# Single and combined swaps in a minibinder against a Cryptosporidium OB-fold protein

The target is an OB-fold nucleic acid binding domain-containing protein from Cryptosporidium.

Target sequence: MEQLSCIREKSNNFLYSHDYKYVKLLILSEVFDKQWINKVIRVAGIVTNLDISECSFVLQYELNKLVVNITRDLECFGHDIDDGKTVEVIGELKETNNGELILEAKIIRVTEGMNIHYHHMSILLRRKLFIKNEI

Starting binder sequence: MSLIEEYELDRAMTDILYLIIKKFAKKGIDEPKFKRLLRKFYELDKIFYDVENPPTDDEKFDELKKKIKNFKEIVKEEQ

All structures and binding outcomes here are computed predictions, with no affinity measurements behind them.

## 1. R11Y

Arg11, in the binder's first helix, lies against the target's like-charged Arg109. With tyrosine in its place, computed binding goes up sharply, and the variant becomes the reference. The binder repositions, and Tyr11 meets the target's Arg42, Phe77, Ile90 and Arg109. The swap probably both relieves charge repulsion and covers a partly hydrophobic surface with an aromatic ring.

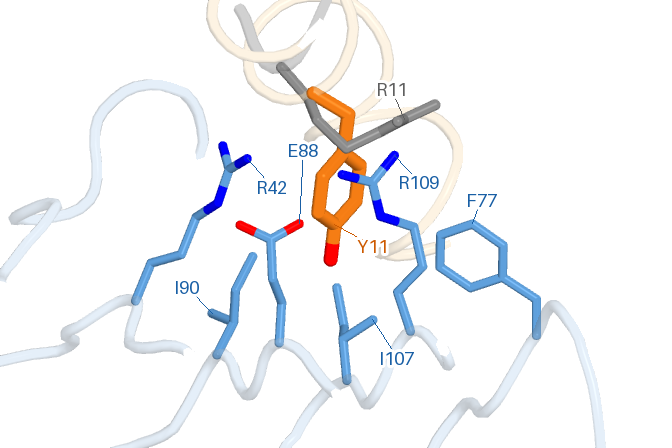
R11Y near the target's Arg42, Phe77, Ile90 and Arg109, with the old side chain gray, the new one orange and target residues blue. Here and below, any dashes link polar atoms that lie close in one sampled model; the description keeps to bonds found in a majority of the models.

## 2. L3K

The binder's Leu3, early in the first helix, touches the target's Ile107 and makes a backbone hydrogen bond to its Glu75. Lysine here sends computed binding far down. Lys3 only grazes the target's Leu15, and the neighboring binder residue, Ile4, loses its hold on the target's Glu75 and Phe77. A charged side chain seems poorly suited to this hydrophobic patch.

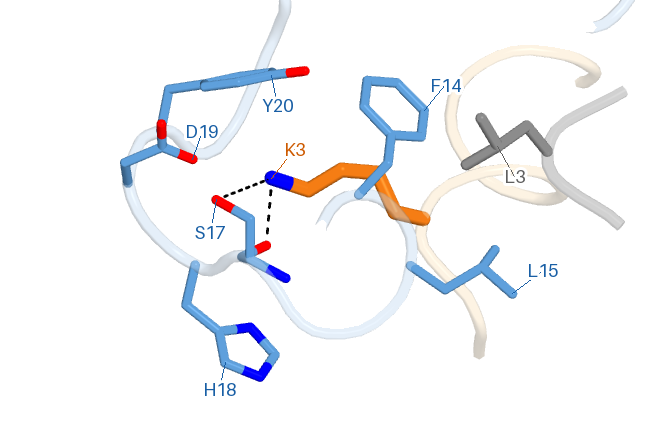
L3K near the target's Phe14, Leu15 and Tyr20, with the old binder laid onto the new pose.

## 3. M1A

Met1, in the binder's N-terminal loop, has no persistent contact with the target. Computed binding nevertheless goes down steeply with alanine. Ala1 makes no lasting contact either, but the binder moves and loses interactions with the target's Glu75, Arg42 and Tyr118. The contacts do not explain why this swap disturbs the pose.

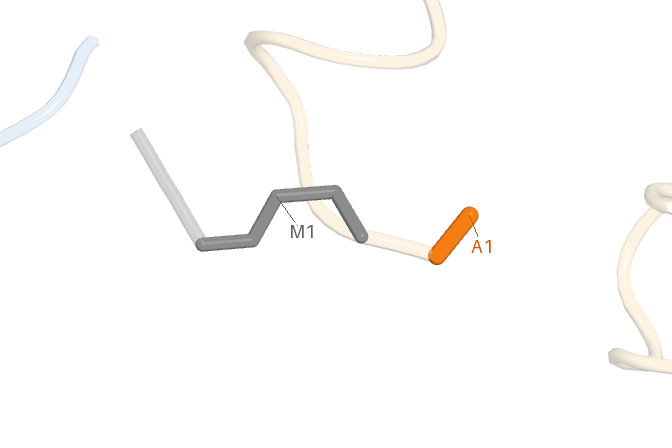
M1A, with the old binder laid onto the new pose and no target residue close enough to draw.

## 4. F61M

Phe61, in the binder's third helix, does not consistently reach the target. Methionine leaves computed binding essentially unchanged, and the reference stands. Met61 also stays clear, so this exchange of hydrophobic side chains probably matters little to the interface.

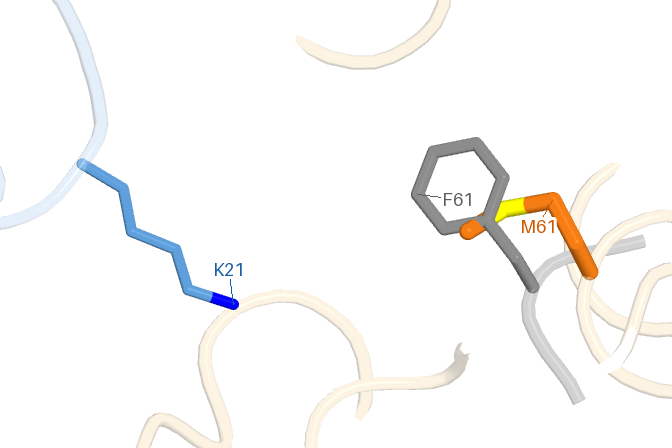
F61M near the target's Lys21.

## 5. L17I

Midway along the binder's first helix, Leu17 rests against Ser122 and Arg126 of the target's C-terminal helix. The swap to isoleucine brings computed binding down a long way, and no reliable binding arrangement is predicted. Both residues are hydrophobic and equal in size, so shape may matter: isoleucine branches nearer the backbone and is less favorable in a helix.

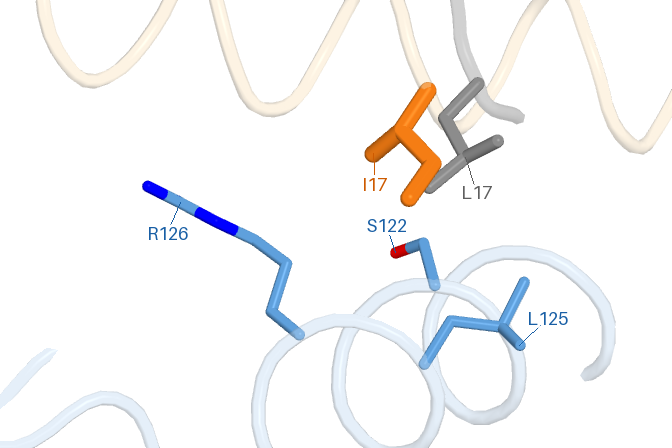
L17I beside the target's Ser122, Leu125 and Arg126.

## 6. Y49R

Tyr49, in the binder's second helix, just brushes the target's Phe14 and Phe130. With arginine, computed binding goes up, and the reference now carries R11Y and Y49R. Arg49 lies against the target's Phe130, and a shift brings the binder's Val51 and Phe61 to the target's Lys21 and Leu15, respectively. This added packing, perhaps with a cation–π interaction at the target's Phe130, may outweigh the new like-charge approach to its Arg126.

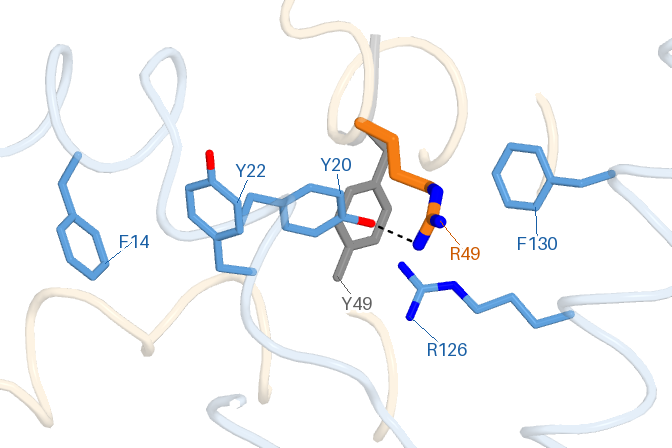
Y49R near the target's Phe14, Arg126 and Phe130.

## 7. D15Y

Asp15, in the binder's first helix, forms a salt bridge with the target's Arg109. Computed binding goes down when tyrosine replaces it. Tyr15 finds no lasting partner, and as the binder shifts, its Leu3 leaves the target's Glu75 and Ile107. New contacts with the target's Leu15 and Arg42 apparently do not make up for these losses and the missing charge pair.

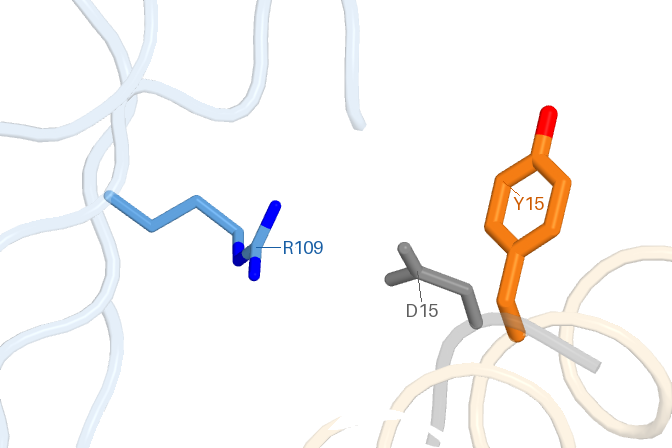
D15Y beside the target's Arg109.

## 8. Y7F

Tyr7, in the binder's first helix, sits against the target's Val23, Ile90 and Ile107. Removing its hydroxyl produces a large drop in computed binding. Phe7 keeps the same partners, but the binder moves and its Leu3 disengages from the target's Glu75 and Ile107. The hydroxyl bonds to the target's Glu88 in the starting design, but that bond is not seen in the reference, so the cause is uncertain.

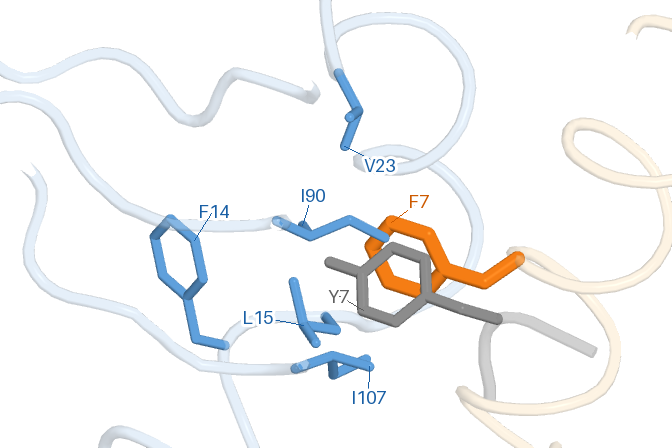
Y7F near the target's Val23, Ile90 and Ile107.

## 9. T14Y, L38S and D45V

Thr14, in the binder's first helix, hydrogen-bonds to the target's Arg42. From the second helix, the binder's Leu38 contacts the target's Leu125, while its Asp45 pairs with the target's Arg126 and touches Phe130 there. Together the swaps take computed binding far down, leaving no dependable model of the complex. Crowding at position 14, lost hydrophobic contact at 38 and a lost salt bridge at 45 could each contribute.

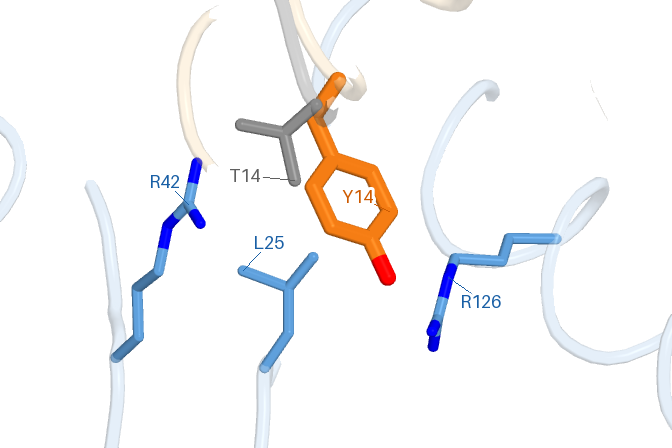
T14Y near the target's Leu25, Arg42 and Arg126.

## 10. Y11K, D15A and F61K

The binder's Tyr11 covers the target's Arg42, Phe77, Ile90 and Arg109, its Asp15 pairs with that same Arg109, and its Phe61 touches the target's Leu15. Computed binding goes down heavily with these swaps, and the binder cannot be placed with confidence. Restoring a positive charge near the target's Arg109 while removing an acidic partner is a plausible cause, though no swap is isolated.

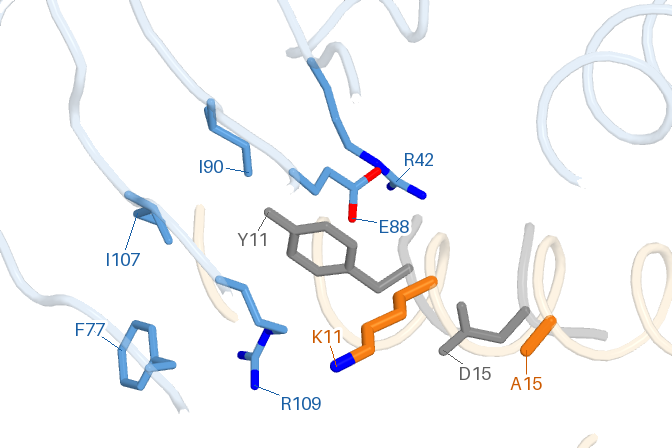
Y11K and D15A near the target's Arg42, Phe77, Ile90 and Arg109.

## 11. L3F, I21V and Y42S

The binder's Leu3 contacts the target's Glu75 and Ile107. Its Ile21, in the first helix, meets the target's Tyr118, Met121, Ser122 and Leu125, and its Tyr42, in the second, meets the target's Leu129 and Asn133. Computed binding holds about level, and the swaps are not kept. In the variant, Phe3 adds the target's Leu15, Val21 no longer reaches the target's Leu125, and Ser42 hydrogen-bonds to the target's Asn133. Small gains and losses may cancel.

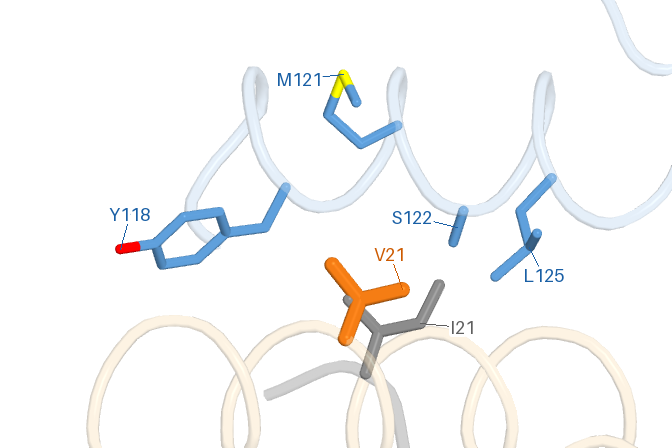
I21V beside the target's Tyr118, Met121, Ser122 and Leu125.

## 12. L3F, T14L and K46I

The binder's Leu3 again starts against the target's Glu75 and Ile107, and its Thr14 against the target's Arg42. Lys46, in the binder's second helix, has no stable partner on the target. Computed binding goes up, and all three swaps enter the reference.

In a shifted pose, the binder's Phe3 nestles among the target's Phe14, Leu15, His18, Asp19, Tyr20, Val23, Ile90 and Ile107. The binder's Leu14 reaches the target's Ser122 and Ile123, while its Ile46 makes no lasting contact. Greater hydrophobic burial is a likely reason, but L3F also belongs to the neutral set in trial 11, and no swap can be credited alone.

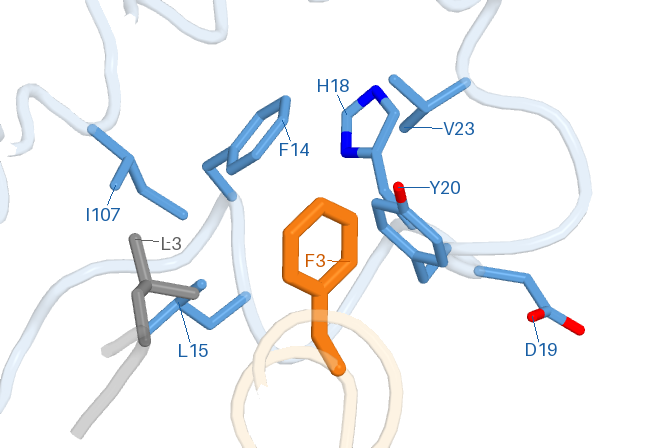
L3F near the target's Phe14, Leu15, Tyr20, Val23 and Ile107, with the old binder laid onto the new pose.

## 13. Y7H, M13Y and I21M

These swaps all lie in the binder's first helix. Its Tyr7 now contacts the target's Tyr20, Arg42, Phe77 and Ile90 and hydrogen-bonds to Glu88 there. The binder's Met13 skims the target's Arg126, and its Ile21 lies along the target's C-terminal helix. Computed binding goes down markedly, with no trustworthy pose. Trial 8 makes the loss of the binder's Tyr7 a suspect, although the other swaps may contribute.

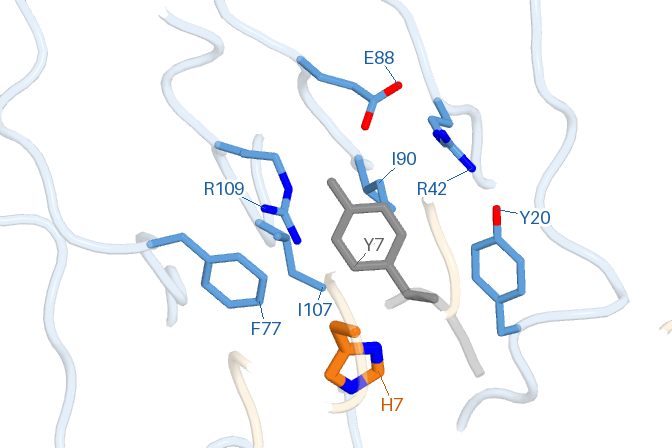
Y7H near the target's Tyr20, Arg42, Glu88 and Ile90, with the variant laid onto the earlier design's pose.

## 14. Y42S

The binder's Tyr42 leans on the target's Leu129 and Asn133, hydrogen-bonding to the latter's backbone. Serine makes little difference to computed binding, and the reference stays. Ser42 scarcely reaches either residue, and the binder's Phe41 also loses the target's Leu129, suggesting that this edge of the interface contributes little.

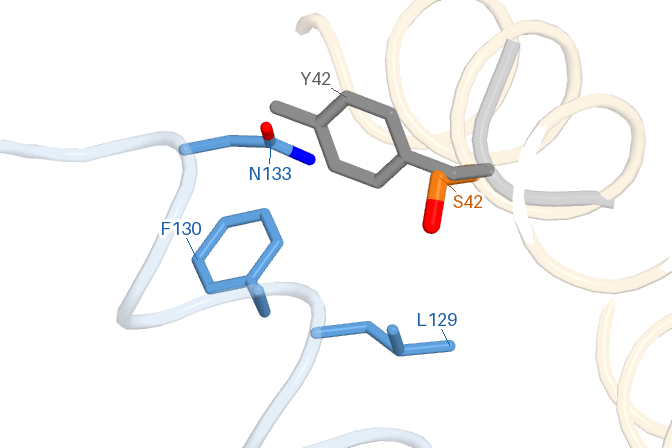
Y42S near the target's Leu129, Phe130 and Asn133.

## 15. E6L, L38V and E52V

Glu6, in the binder's first helix, touches the target's Tyr20 and sits near its like-charged Asp19. In the second helix, the binder's Leu38 contacts the target's Leu125, and its Glu52 has no regular target contact. With these swaps computed binding goes up, giving a new reference.

The binder's Leu6 lies against the target's Ser17 and Tyr20, its Val38 spans the target's Leu125 and Leu129, and its Val52 remains unengaged. Relief of repulsion near the target's Asp19 and better hydrophobic fit may both help, but their shares cannot be separated.

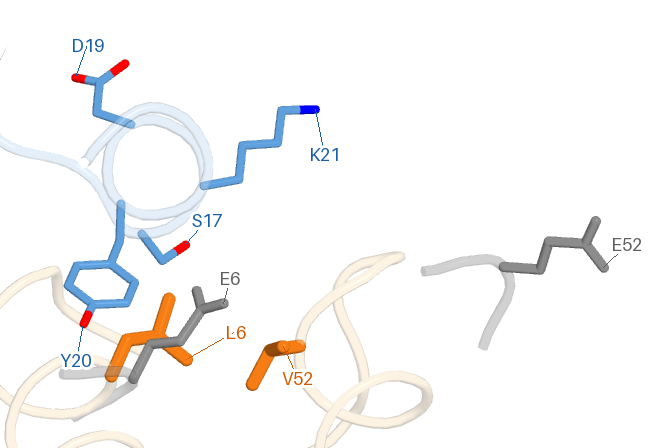
E6L and E52V with the target's Ser17, Asp19, Tyr20 and Lys21.

## 16. Y42N

The binder's Tyr42 still rests on the target's Leu129 and Asn133. Computed binding is about the same with asparagine, which is not carried forward. Asn42 retains the target's Leu129 and hydrogen-bonds to its Asn133. As with serine, the result suggests that an aromatic ring is dispensable here.

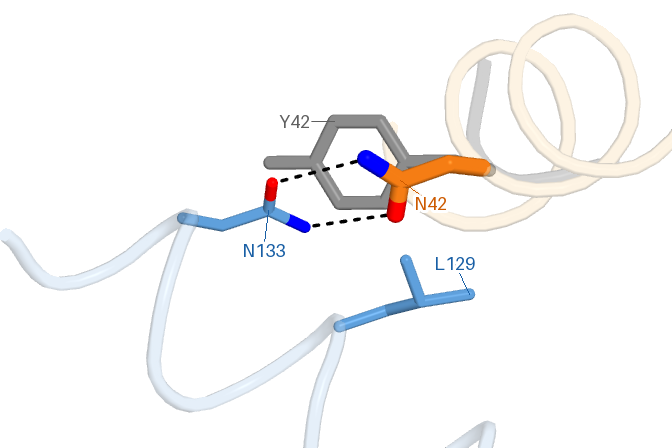
Y42N beside the target's Leu129 and Asn133.

## 17. A25V

Ala25, late in the binder's first helix, touches the target's Tyr118. No appreciable change in computed binding follows the swap to valine, so alanine is retained. Val25 meets the same ring and nothing new, so the extra bulk seems tolerated but adds little.

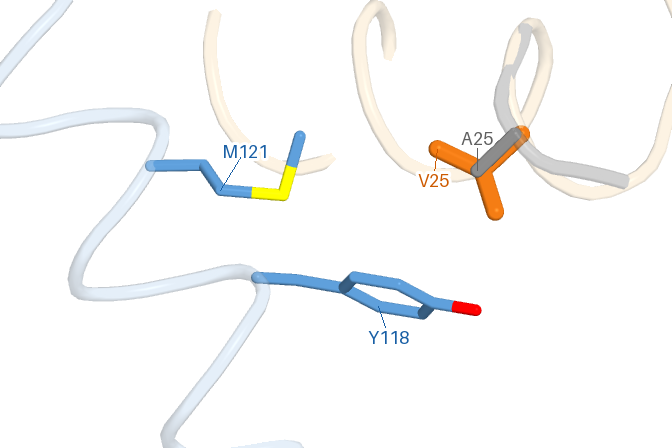
A25V near the target's Tyr118 and Met121.

## 18. L17D

The binder's Leu17 now lies against the target's Ser122, Leu125 and Arg126. Aspartate drives computed binding far down, and no credible docking emerges. Despite the nearby arginine, burying a charge here is probably costly. Together with L17I, this suggests that the site depends on leucine's shape as well as its hydrophobicity.

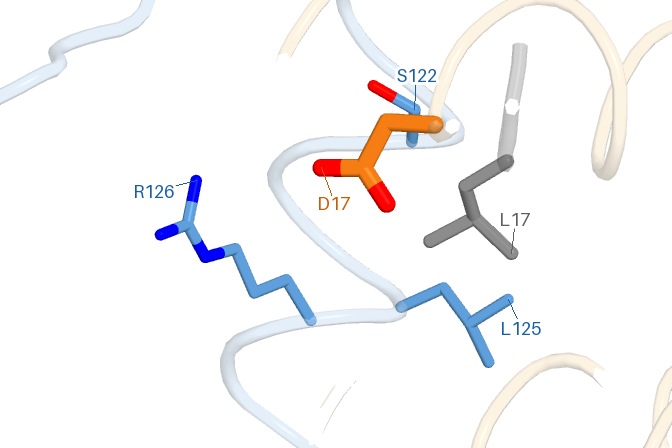
L17D beside the target's Ser122, Leu125 and Arg126.

## 19. E8K, D10Y and L14F

In the binder's first helix, Glu8 forms a salt bridge with the target's Arg109. The binder's Asp10 pairs with the target's Arg42 and Arg126 and hydrogen-bonds to its Tyr20, while the binder's Leu14 contacts the target's Ser122 and Ile123. Computed binding goes down by a wide margin, and the reference is unchanged.

The binder's Lys8 pairs with the target's Glu75, its Tyr10 meets the target's Tyr20, Val23 and Arg42, and its Phe14 spreads to the target's Leu25, Arg42, His119 and Arg126. However, the arginine salt bridges are gone, and a shift pulls the binder's Phe3 from the target's Leu15, Asp19 and Tyr20. The new contacts probably cannot repay those losses.

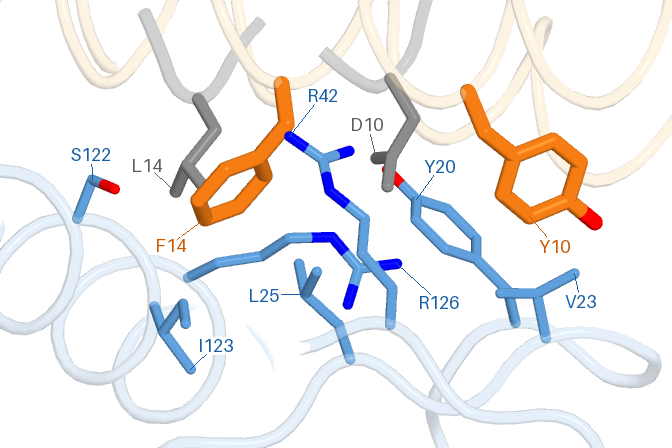
L14F and D10Y near the target's Tyr20, Arg42, Ile123 and Arg126.

## The final design and what the target favors

The best design comes from trial 15 and carries L3F, E6L, R11Y, T14L, L38V, K46I, Y49R and E52V. Its computed binding is far above that of the start, and its interface is predicted with confidence.

Final binder sequence: MSFIELYELDYAMLDILYLIIKKFAKKGIDEPKFKRLVRKFYELDIIFRDVVNPPTDDEKFDELKKKIKNFKEIVKEEQ

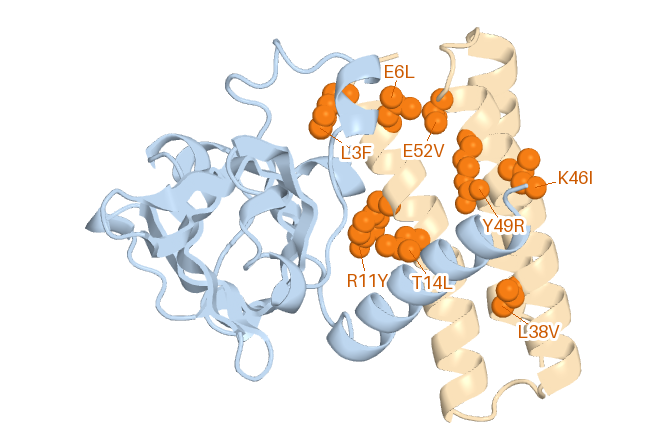
The final complex, with the target pale blue, the binder pale orange and side chains that differ from the start as orange spheres.

The predictions favor a binder whose first helix carries most of the interface. They support a large hydrophobic residue at position 3, against the target's Leu15, Tyr20, Val23, Ile90 and Ile107, and tyrosines at 7 and 11, beside the target's Glu88 and Arg109, respectively. Leucine at 17 appears especially important against the target's C-terminal helix. That helix also contacts the binder's Tyr18, Ile21, Lys22, Val38 and Phe41, though none is tested alone. Leucines at 6 and 14 are supported only in combinations.

The target's Arg42, Arg109 and Arg126 appear to favor acidic partners, supplied in the final model by the binder's Glu8, Asp10 and Asp45. Aspartate is also preferred to tyrosine at 15. Arginine at 49, against the target's Phe130, is favored despite the positive charge nearby, while positions 25, 42 and 61 tolerate the single swaps tried.

The predictions argue against positive charge at binder positions 3 and 11, replacing Tyr7 or Leu17, and shortening Met1 to alanine. Less certainly, they discourage aromatic bulk at 14 and removing the acids that face the target's arginines.